Side-chain replacements in a minibinder against a PAAR domain-containing protein

The target is a PAAR domain-containing protein from Enterobacteriaceae.

Target sequence: MKQYTNEFTAQIQASFNEPTFTPEQIASMAESARAIIAEQRETNRLHPVIGIYRFATVGSLTRRGGIVHETNHEAKMQAENGEMMSIALKGDEVVYPDGTTARIATSTGKSKTCKGRGIALVGSKLDNGDEIISTPQSGVMCPVRRGIPFPEDFLADEATA

Starting binder sequence: MKKLTKKEKEIFIELSEASIGNDETRKKLEPFLNRLIFKFYAGKTVKIDGLEIDVKDSTDLFVGISDEFLEKVIKELKS

Backbone model:
């Protein structure tokens, strides 16, 4: 399964910040649509996307060689190829080759939840100090905009620990 | 409760119709379509192509969108 990281490539940057429309595409749009694209370009100029955090799923990999394991909470998303993939949530298990486990400890926090739990991301920490570094899906992510902070609990450890 | 103005509904329909059946146009418009969709669902569960997310605050989130989902929202906006 192909793995995707939070690497902020020039292609990803351009797709968010400076989407290119051909003159033919622009000409096929009504004036109201062109005006809104211009407004979005101004928002991207003031608060450009400067990074991403992709959603983790079953099959996401960790720095120390763990794999996010199948869960029973039934949270799913549709991948680009139409297949359903299980979303990883805070508290889900990572399994290592030696059979030991760890749990996902940081997430999107309370601002975005699935089944009442924060959503795990590439960049989420585990309770053993490991980190999710890649995910087998590319379509769902949290863009990071300059000057617009995430909530305090985004990728934050529980309580003072 | 309806969160979109009449103009915003008209724009959403226009952009969605340009996107349906045209993957290149859809990909370029998805960030904007996402923004309008999350405005629809502010304070509720967002359901996009089987993905269900409870969004408490307006935050930036990008989700790929299918033609089928766009057709569903257009139908809802016109009813």
């Amino acid at each position: 399964m192909k793995q995707y990281t939070n690497e902020f490539t020039a292609q990803i940057q351009a797709s968010f910040n400076e989407p290119t429309f051909t003159p033919e595409q622009i000409a096929s749009m009504a004036e109201s649509a062109r005006a809104i694209i211009a407004e979005q370009r101004e928002t991207n100029r003031l608060h450009p996307v400067i990074g991403i955090y992709r959603f983790a799923t079953v099959g996401s990999l960790t720095r120390r060689g763990g794999i996010v394991h199948e869960t029973n909470h039934e949270a799913k998303m549709q991948a680009e190829n139409g297949e359903m993939m299980s979303i990883a949530l805070k508290g889900d298990e990572v399994v290592y080759p030696d059979g030991t486990t760890a749990r996902i400890a940081t997430s999107t926090g309370k601002s975005k939840t699935c089944k009442g739990r924060g959503i795990a991301l590439v960049g989420s920490k585990l309770d053993n100090g490991d980190e999710i570094i890649s995910t087998p899906q590319s379509g769902v992510m949290c863009p990071v905009r300059r000057g617009i902070p995430f909530p305090e609990d985004f990728l934050a450890d529980e309580a003072t620990a | 409760m309806k969160k979109l103005t009449k103009k915003e509904k008209e724009i959403f329909i226009e952009l969605s119709e340009a996107s349906i059946g045209n993957d290149e146009t859809r990909k370029k418009l998805e960030p904007f379509l996402n923004r309008l969709i999350f405005k629809f669902y502010a304070g509720k569960t967002v359901k996009i192509d089987g993905l269900e997310i409870d969004v408490k605050d307006s935050t930036d989130l990008f989700v790929g969108i299918s033609d089928e989902f766009l057709e569903k929202v257009i139908k809802e906006l016109k009813s």

All structures and outcomes described here come from computation rather than experiment.

1. The first variant combines Thr25Ile and Val63Asn. In the binder, helical Thr25 grazes target Gln25, and loop residue Val63 rests on target Val140. With the starting parent sequence as the baseline, the pair sharply lowers predicted affinity. No reliable binding pose emerges, perhaps because polar asparagine is a poor partner for valine.

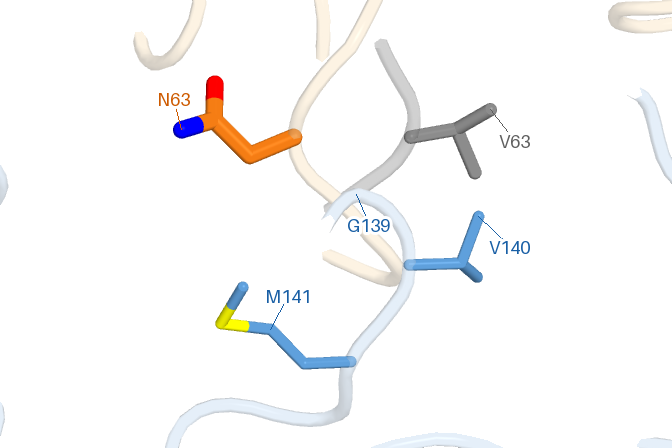
Val63Asn, overlaid on the parent pose near target Gly139, Val140 and Met141, with the old side chain gray, the new one orange and target residues blue. Only one of the repeated predictions is pictured each time, with dashes for its possible hydrogen bonds; the discussion ignores those that don't recur across predictions.

2. Phe32Glu alters a second-helix contact with target Gln40, while Phe62Tyr alters a loop residue lying against target Phe16, Met141 and Pro143. Once both are made, the binder is expected to grip far more loosely. It cannot be placed with confidence; the added tyrosine hydroxyl may be unwelcome in such nonpolar surroundings.

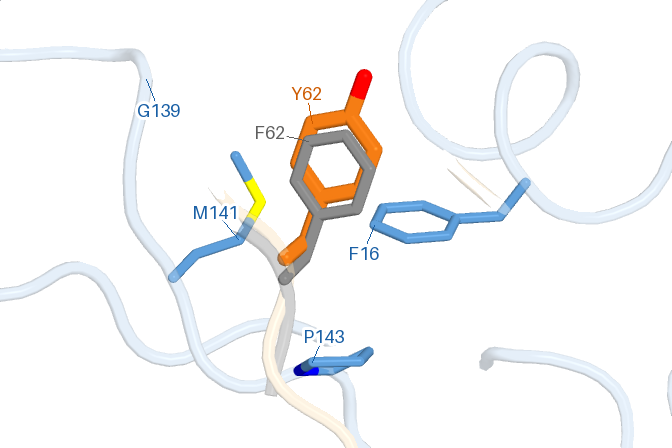
Phe62Tyr beside target Phe16, Met141 and Pro143.

3. Thr25Met and Asp49Gly replace a helix residue and a loop residue that only brush target Gln25 and Gln78, respectively. In predicted standing, this variant far outperforms the parent sequence, and both replacements are carried forward. Met25 lies against target Phe21, Gln25 and Met29, and Gly49 forms a backbone hydrogen bond with target Gln78. Methionine probably supplies nonpolar reach, while glycine may let the loop bend into position.

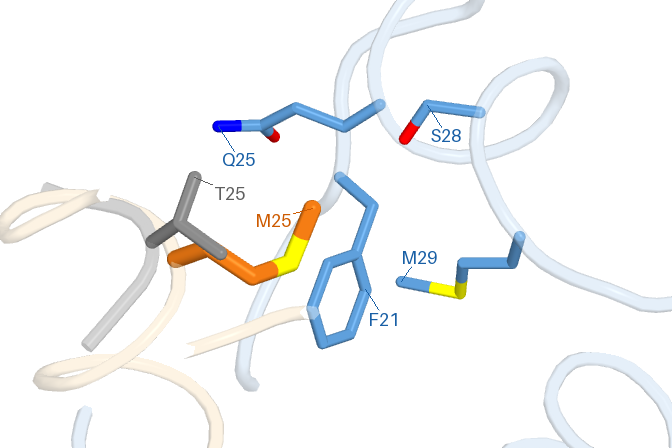
Thr25Met among target Phe21, Gln25 and Met29.

4. Glu24Tyr and Arg35Lys both sit in the second helix, where Glu24 hydrogen-bonds to target Gln25 and Arg35 meets the like-charged target Arg145. The binder bearing them greatly underperforms the parent sequence in the prediction. With no dependable pose to inspect, the cause remains unclear.

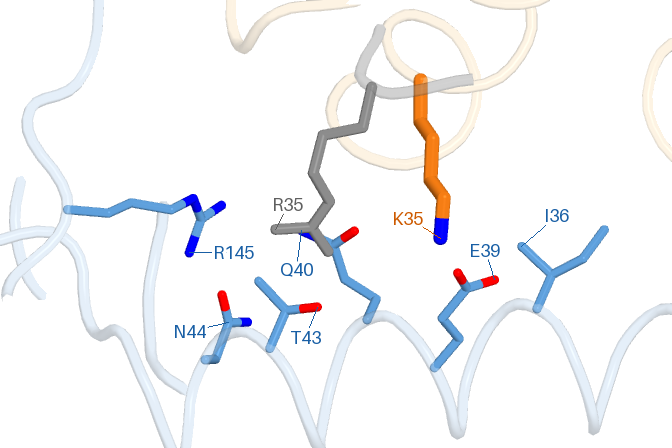
Arg35Lys near target Glu39, Gln40 and Arg145.

5. Lys28Asn and Lys56Met remove two lysines. Helical Lys28 touches target Phe21 and hydrogen-bonds to target Thr20 and Gln25; loop residue Lys56 lies along target Lys110 and Ser111. The pair is predicted to leave the binder holding less tightly. Asn28 loses the bond to target Gln25 and Met56 loses contact with target Lys110, suggesting that lysine's length is useful.

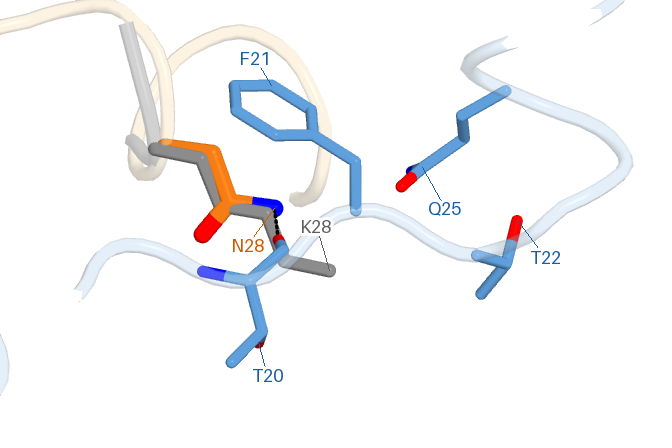
Lys28Asn beside target Thr20, Phe21 and Gln25.

6. Pro31Lys and Phe38Arg replace second-helix residues that lean on target Phe16 and Lys112, respectively. Relative to the parent sequence, computed affinity falls steeply. The model finds no convincing pose. Positive charges plausibly suit neither a nonpolar contact nor a place beside a target lysine.

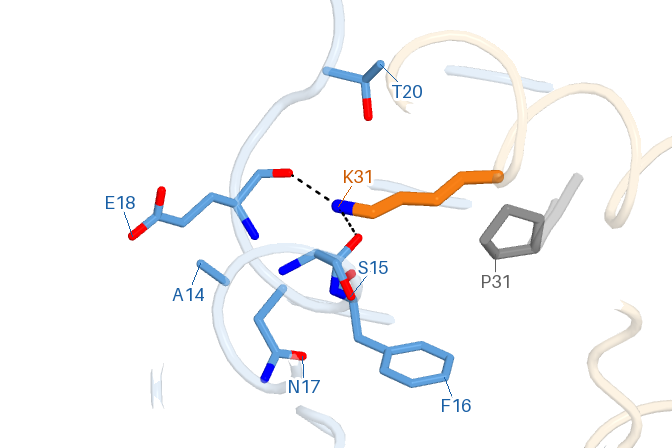
Pro31Lys near target Ser15, Phe16 and Thr20.

7. Phe32Glu is now paired with Val55Tyr. Phe32 touches target Gln40, and Val55, in the second strand, touches target Lys112. With both in place, the modelled grip is much looser. Glu32 meets target Ile36 and Tyr55 stays on target Lys112, but binder Pro31 and Phe38 lose their contacts. The bulky tyrosine may disturb nearby packing, though its effect is not isolated.

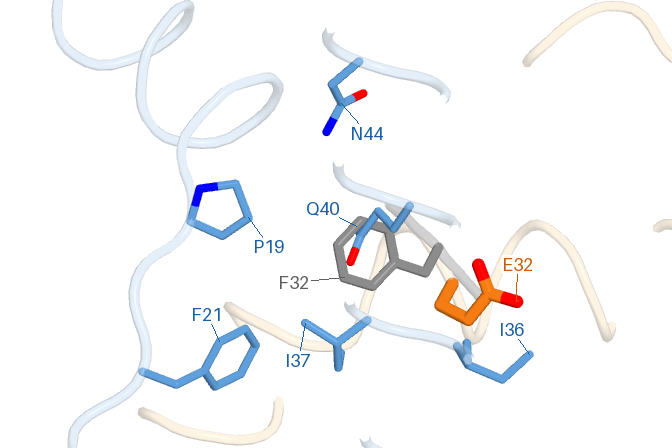
Phe32Glu near target Ile36, Ile37 and Gln40.

8. Pro31Thr and Val55Gln put polar groups where the binder meets target Phe16 and Lys112. This set ranks far below the parent sequence in predicted binding. Both new residues keep those partners, yet the pose shifts and binder Met25 leaves target Phe21 and Gln25. The compact original residues may help seat the whole binder.

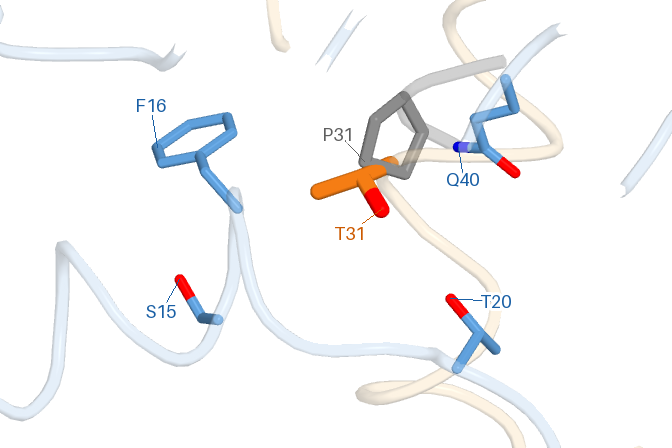
Pro31Thr beside target Ser15, Phe16 and Gln40.

9. Gly49Ala and Leu61Lys change two loops. Gly49 bonds to the backbone of target Gln78, and Leu61 nestles against target Phe55, Lys112 and Cys142. The binder bearing them is computed to underperform by a wide margin. Ala49 keeps the backbone bond, while Lys61 moves to target Pro143, Ile148 and Phe150, probably because its charge fits poorly in the leucine's site.

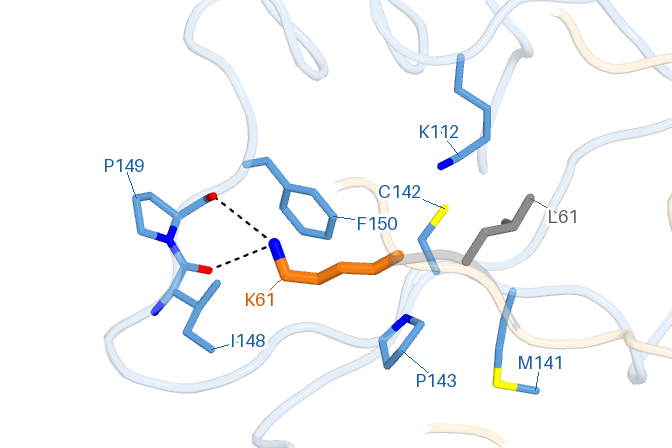
Leu61Lys with target Lys112, Cys142, Pro143, Ile148 and Phe150.

10. Lys28Gln changes the residue spanning target Thr20, Phe21 and Gln25, and Phe38Tyr adds a hydroxyl to the ring against target Lys112. The prediction leaves this variant binding far less tightly. No trustworthy pose is available to show why two such modest changes cost so much.

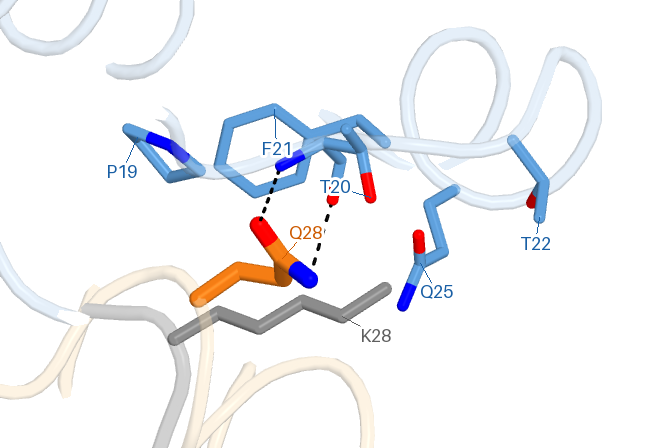
Lys28Gln near target Thr20, Phe21 and Gln25.

11. Lys28Thr shortens that same lysine, while Val55Trp enlarges the strand residue touching target Lys112. Against the parent sequence, the pair greatly reduces predicted affinity. Thr28 still bonds to target Gln25 but misses target Thr20. Trp55 keeps its partner, and binder Met25 slips off target Phe21 and Met29. Lost reach, added bulk or both could be responsible.

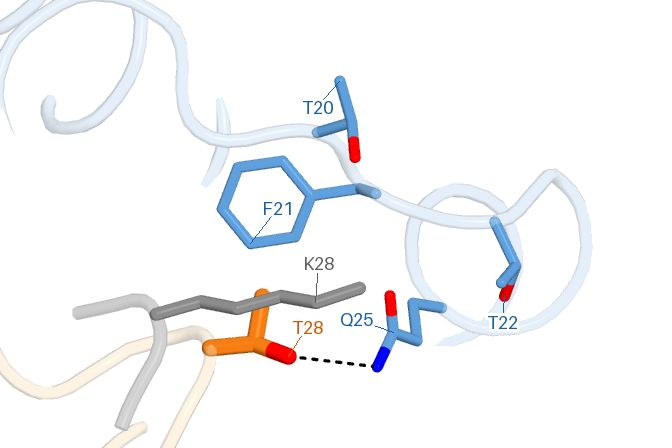
Lys28Thr beside target Thr20, Phe21 and Gln25.

12. Leu15Phe and Asp60Glu both enlarge a side chain. Leu15, in the first helix, scarcely reaches target Ala33 and Ile36, and loop residue Asp60 touches target Pro143. Once they are made, the binder is expected to grip more tightly, and this variant becomes the parent sequence. Phe15 covers target Ala33, Ile36 and Ile37, while Glu60 adds a salt bridge to target Arg145. Each may close a gap with suitable chemistry.

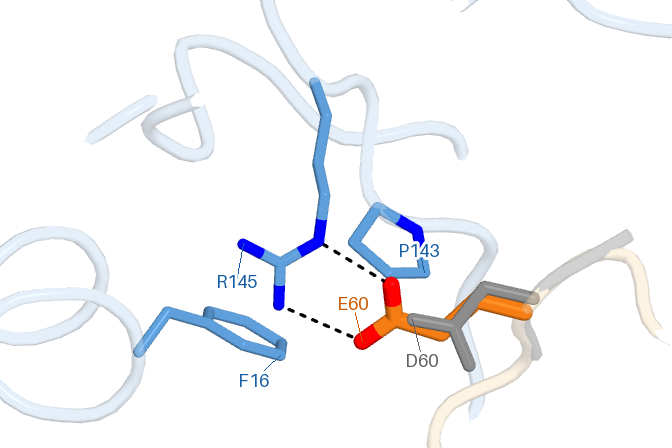
Asp60Glu near target Phe16, Pro143 and Arg145.

13. Leu51Phe comes with Thr59Asp. Strand residue Leu51 sits among target Phe55, Lys76, Met77 and Ile87; loop residue Thr59 touches target Phe150 and bonds through its backbone to target Lys112. The set's predicted standing is far below the parent sequence. Phe51 gains contact with target Val140 and a backbone bond to target Lys76, but Asp59 holds no lasting contact. Losses at this loop and elsewhere may outweigh the gains.

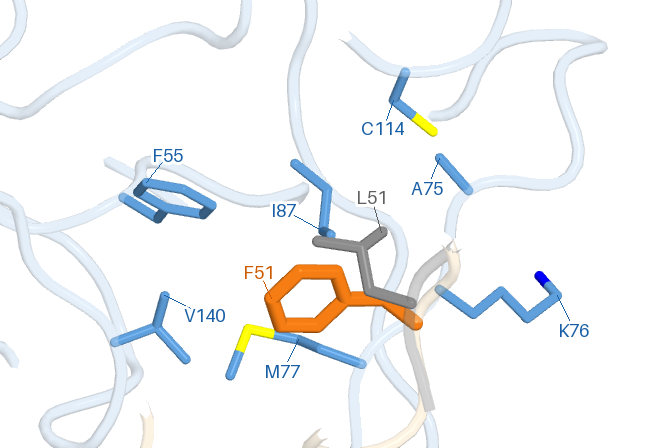
Leu51Phe among target Phe55, Met77, Ile87 and Val140.

14. Gly49Ser and Val63Gln replace the loop residues that engage target Gln78 and Val140. The binder carrying them falls far short of the parent sequence in computed binding. Ser49 retains the backbone bond, but Gln63 only skims target Gly139 and Val140, and the binder shifts. As with asparagine, an amide at position 63 seems a poor substitute for a nonpolar side chain.

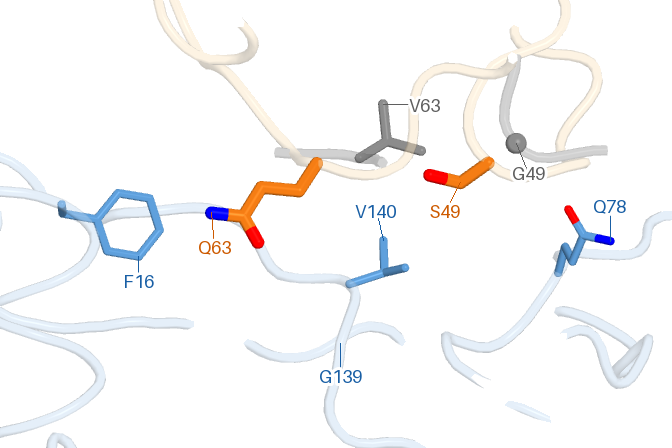
Gly49Ser and Val63Gln with target Gln78, Gly139 and Val140.

15. Glu24Asp and Gly50Tyr alter marginal contacts: Glu24 now just grazes target Gln25, and loop residue Gly50 brushes target Lys76, Met77, Gln78 and Met84. The pair is expected to leave binding weaker. Asp24 remains marginal, while Tyr50 settles on target Lys76 and Met84. Binder Gly49 loses its backbone bond, so the loop may need glycine's flexibility at position 50.

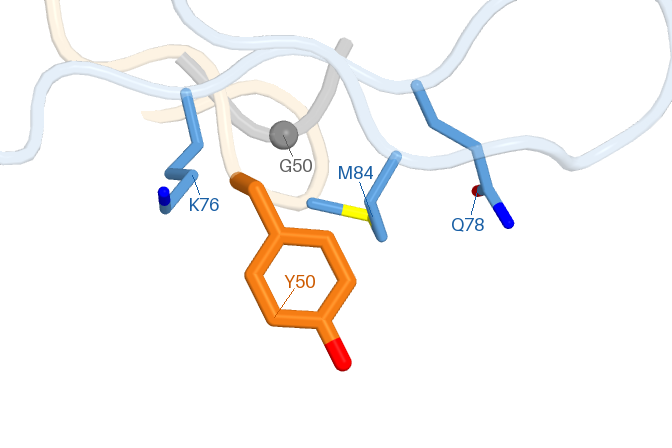
Gly50Tyr beside target Lys76, Gln78 and Met84.

16. Ile11Ala trims a first-helix residue touching target Ile36, and Phe32Glu replaces the ring now against target Ile36 and Gln40. With the parent sequence as the baseline, the pair raises predicted affinity, and both replacements are kept. Ala11 meets target Ala33 and Ile36, Glu32 retains the ring's partners, and binder Lys7 gains contacts including a salt bridge to target Glu39. Alanine may let the helix settle closer. Glu32 is tolerated here, hinting that its companions caused the losses in variants 2 and 7, although the parent sequences differ.

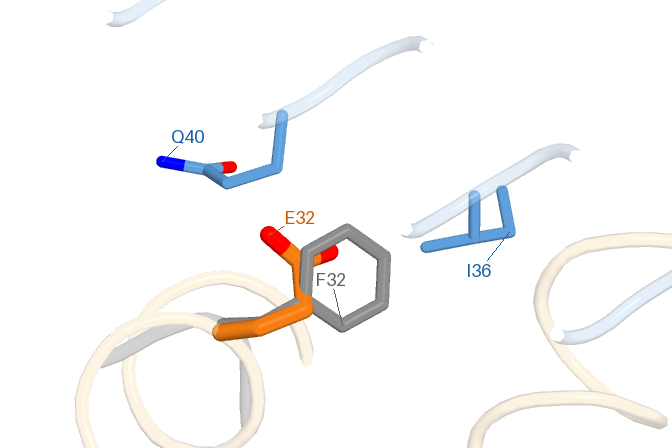
Phe32Glu beside target Ile36 and Gln40.

17. Leu51Glu and Ile53Ser make the second strand more polar. Leu51 occupies the patch around target Phe55, Met77 and Ile87, and Ile53 lies along target Lys112. After these replacements, the predicted grip is far looser. Neither new residue keeps a stable contact, and binder Gly49 loses its backbone bond. Nonpolar packing probably anchors this strand.

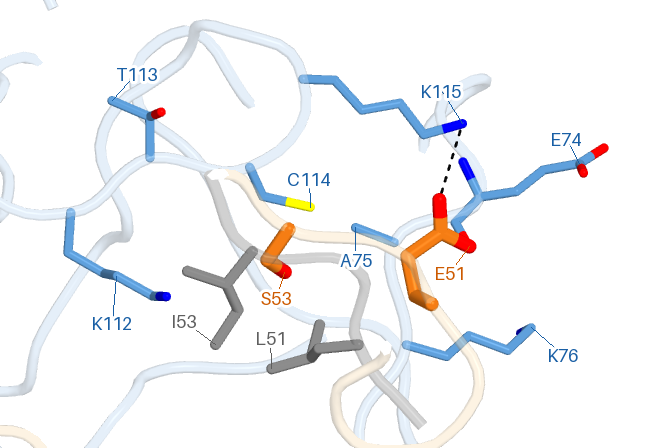
Leu51Glu and Ile53Ser near target Lys76, Lys112 and Cys114.

The best design is variant 16, which carries Ile11Ala, Leu15Phe, Thr25Met, Phe32Glu, Asp49Gly and Asp60Glu and is predicted to bind far better than the start.

Final sequence: MKKLTKKEKEAFIEFSEASIGNDEMRKKLEPELNRLIFKFYAGKTVKIGGLEIDVKDSTELFVGISDEFLEKVIKELKS

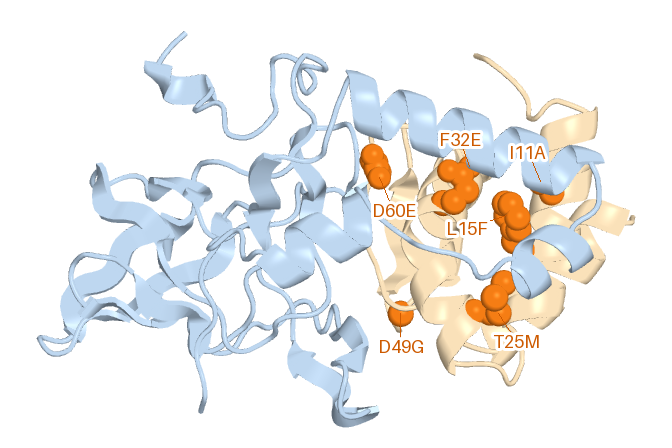
The final complex, with the target pale blue, the binder pale orange and side chains that differ from the start as orange spheres.

Because replacements come in pairs, preferences at single positions are inferences. On the binder's helices, the predictions favor large nonpolar side chains at two places: Phe15 against target Ala33, Ile36 and Ile37, and Met25 against target Phe21. They also favor small Ala11 together with Glu32, a long Lys28 reaching target Thr20 and Gln25, and keeping Pro31 and Phe38.

Along the binder's strand and loops, they favor glycines at 49 and 50, nonpolar Leu51 and Ile53, and compact Val55. Leu61, Phe62 and Val63 cover target Phe55, Phe16 and Val140, respectively, while Glu60 pairs with target Arg145. Backbone hydrogen bonds to target Gln78, Ser111, Thr113 and Met141 support this packing. The predictions disfavor added charge or polarity at binder positions 51, 53 and 61 to 63, larger residues at 55, shorter ones at 28, and new contacts gained at the expense of established ones.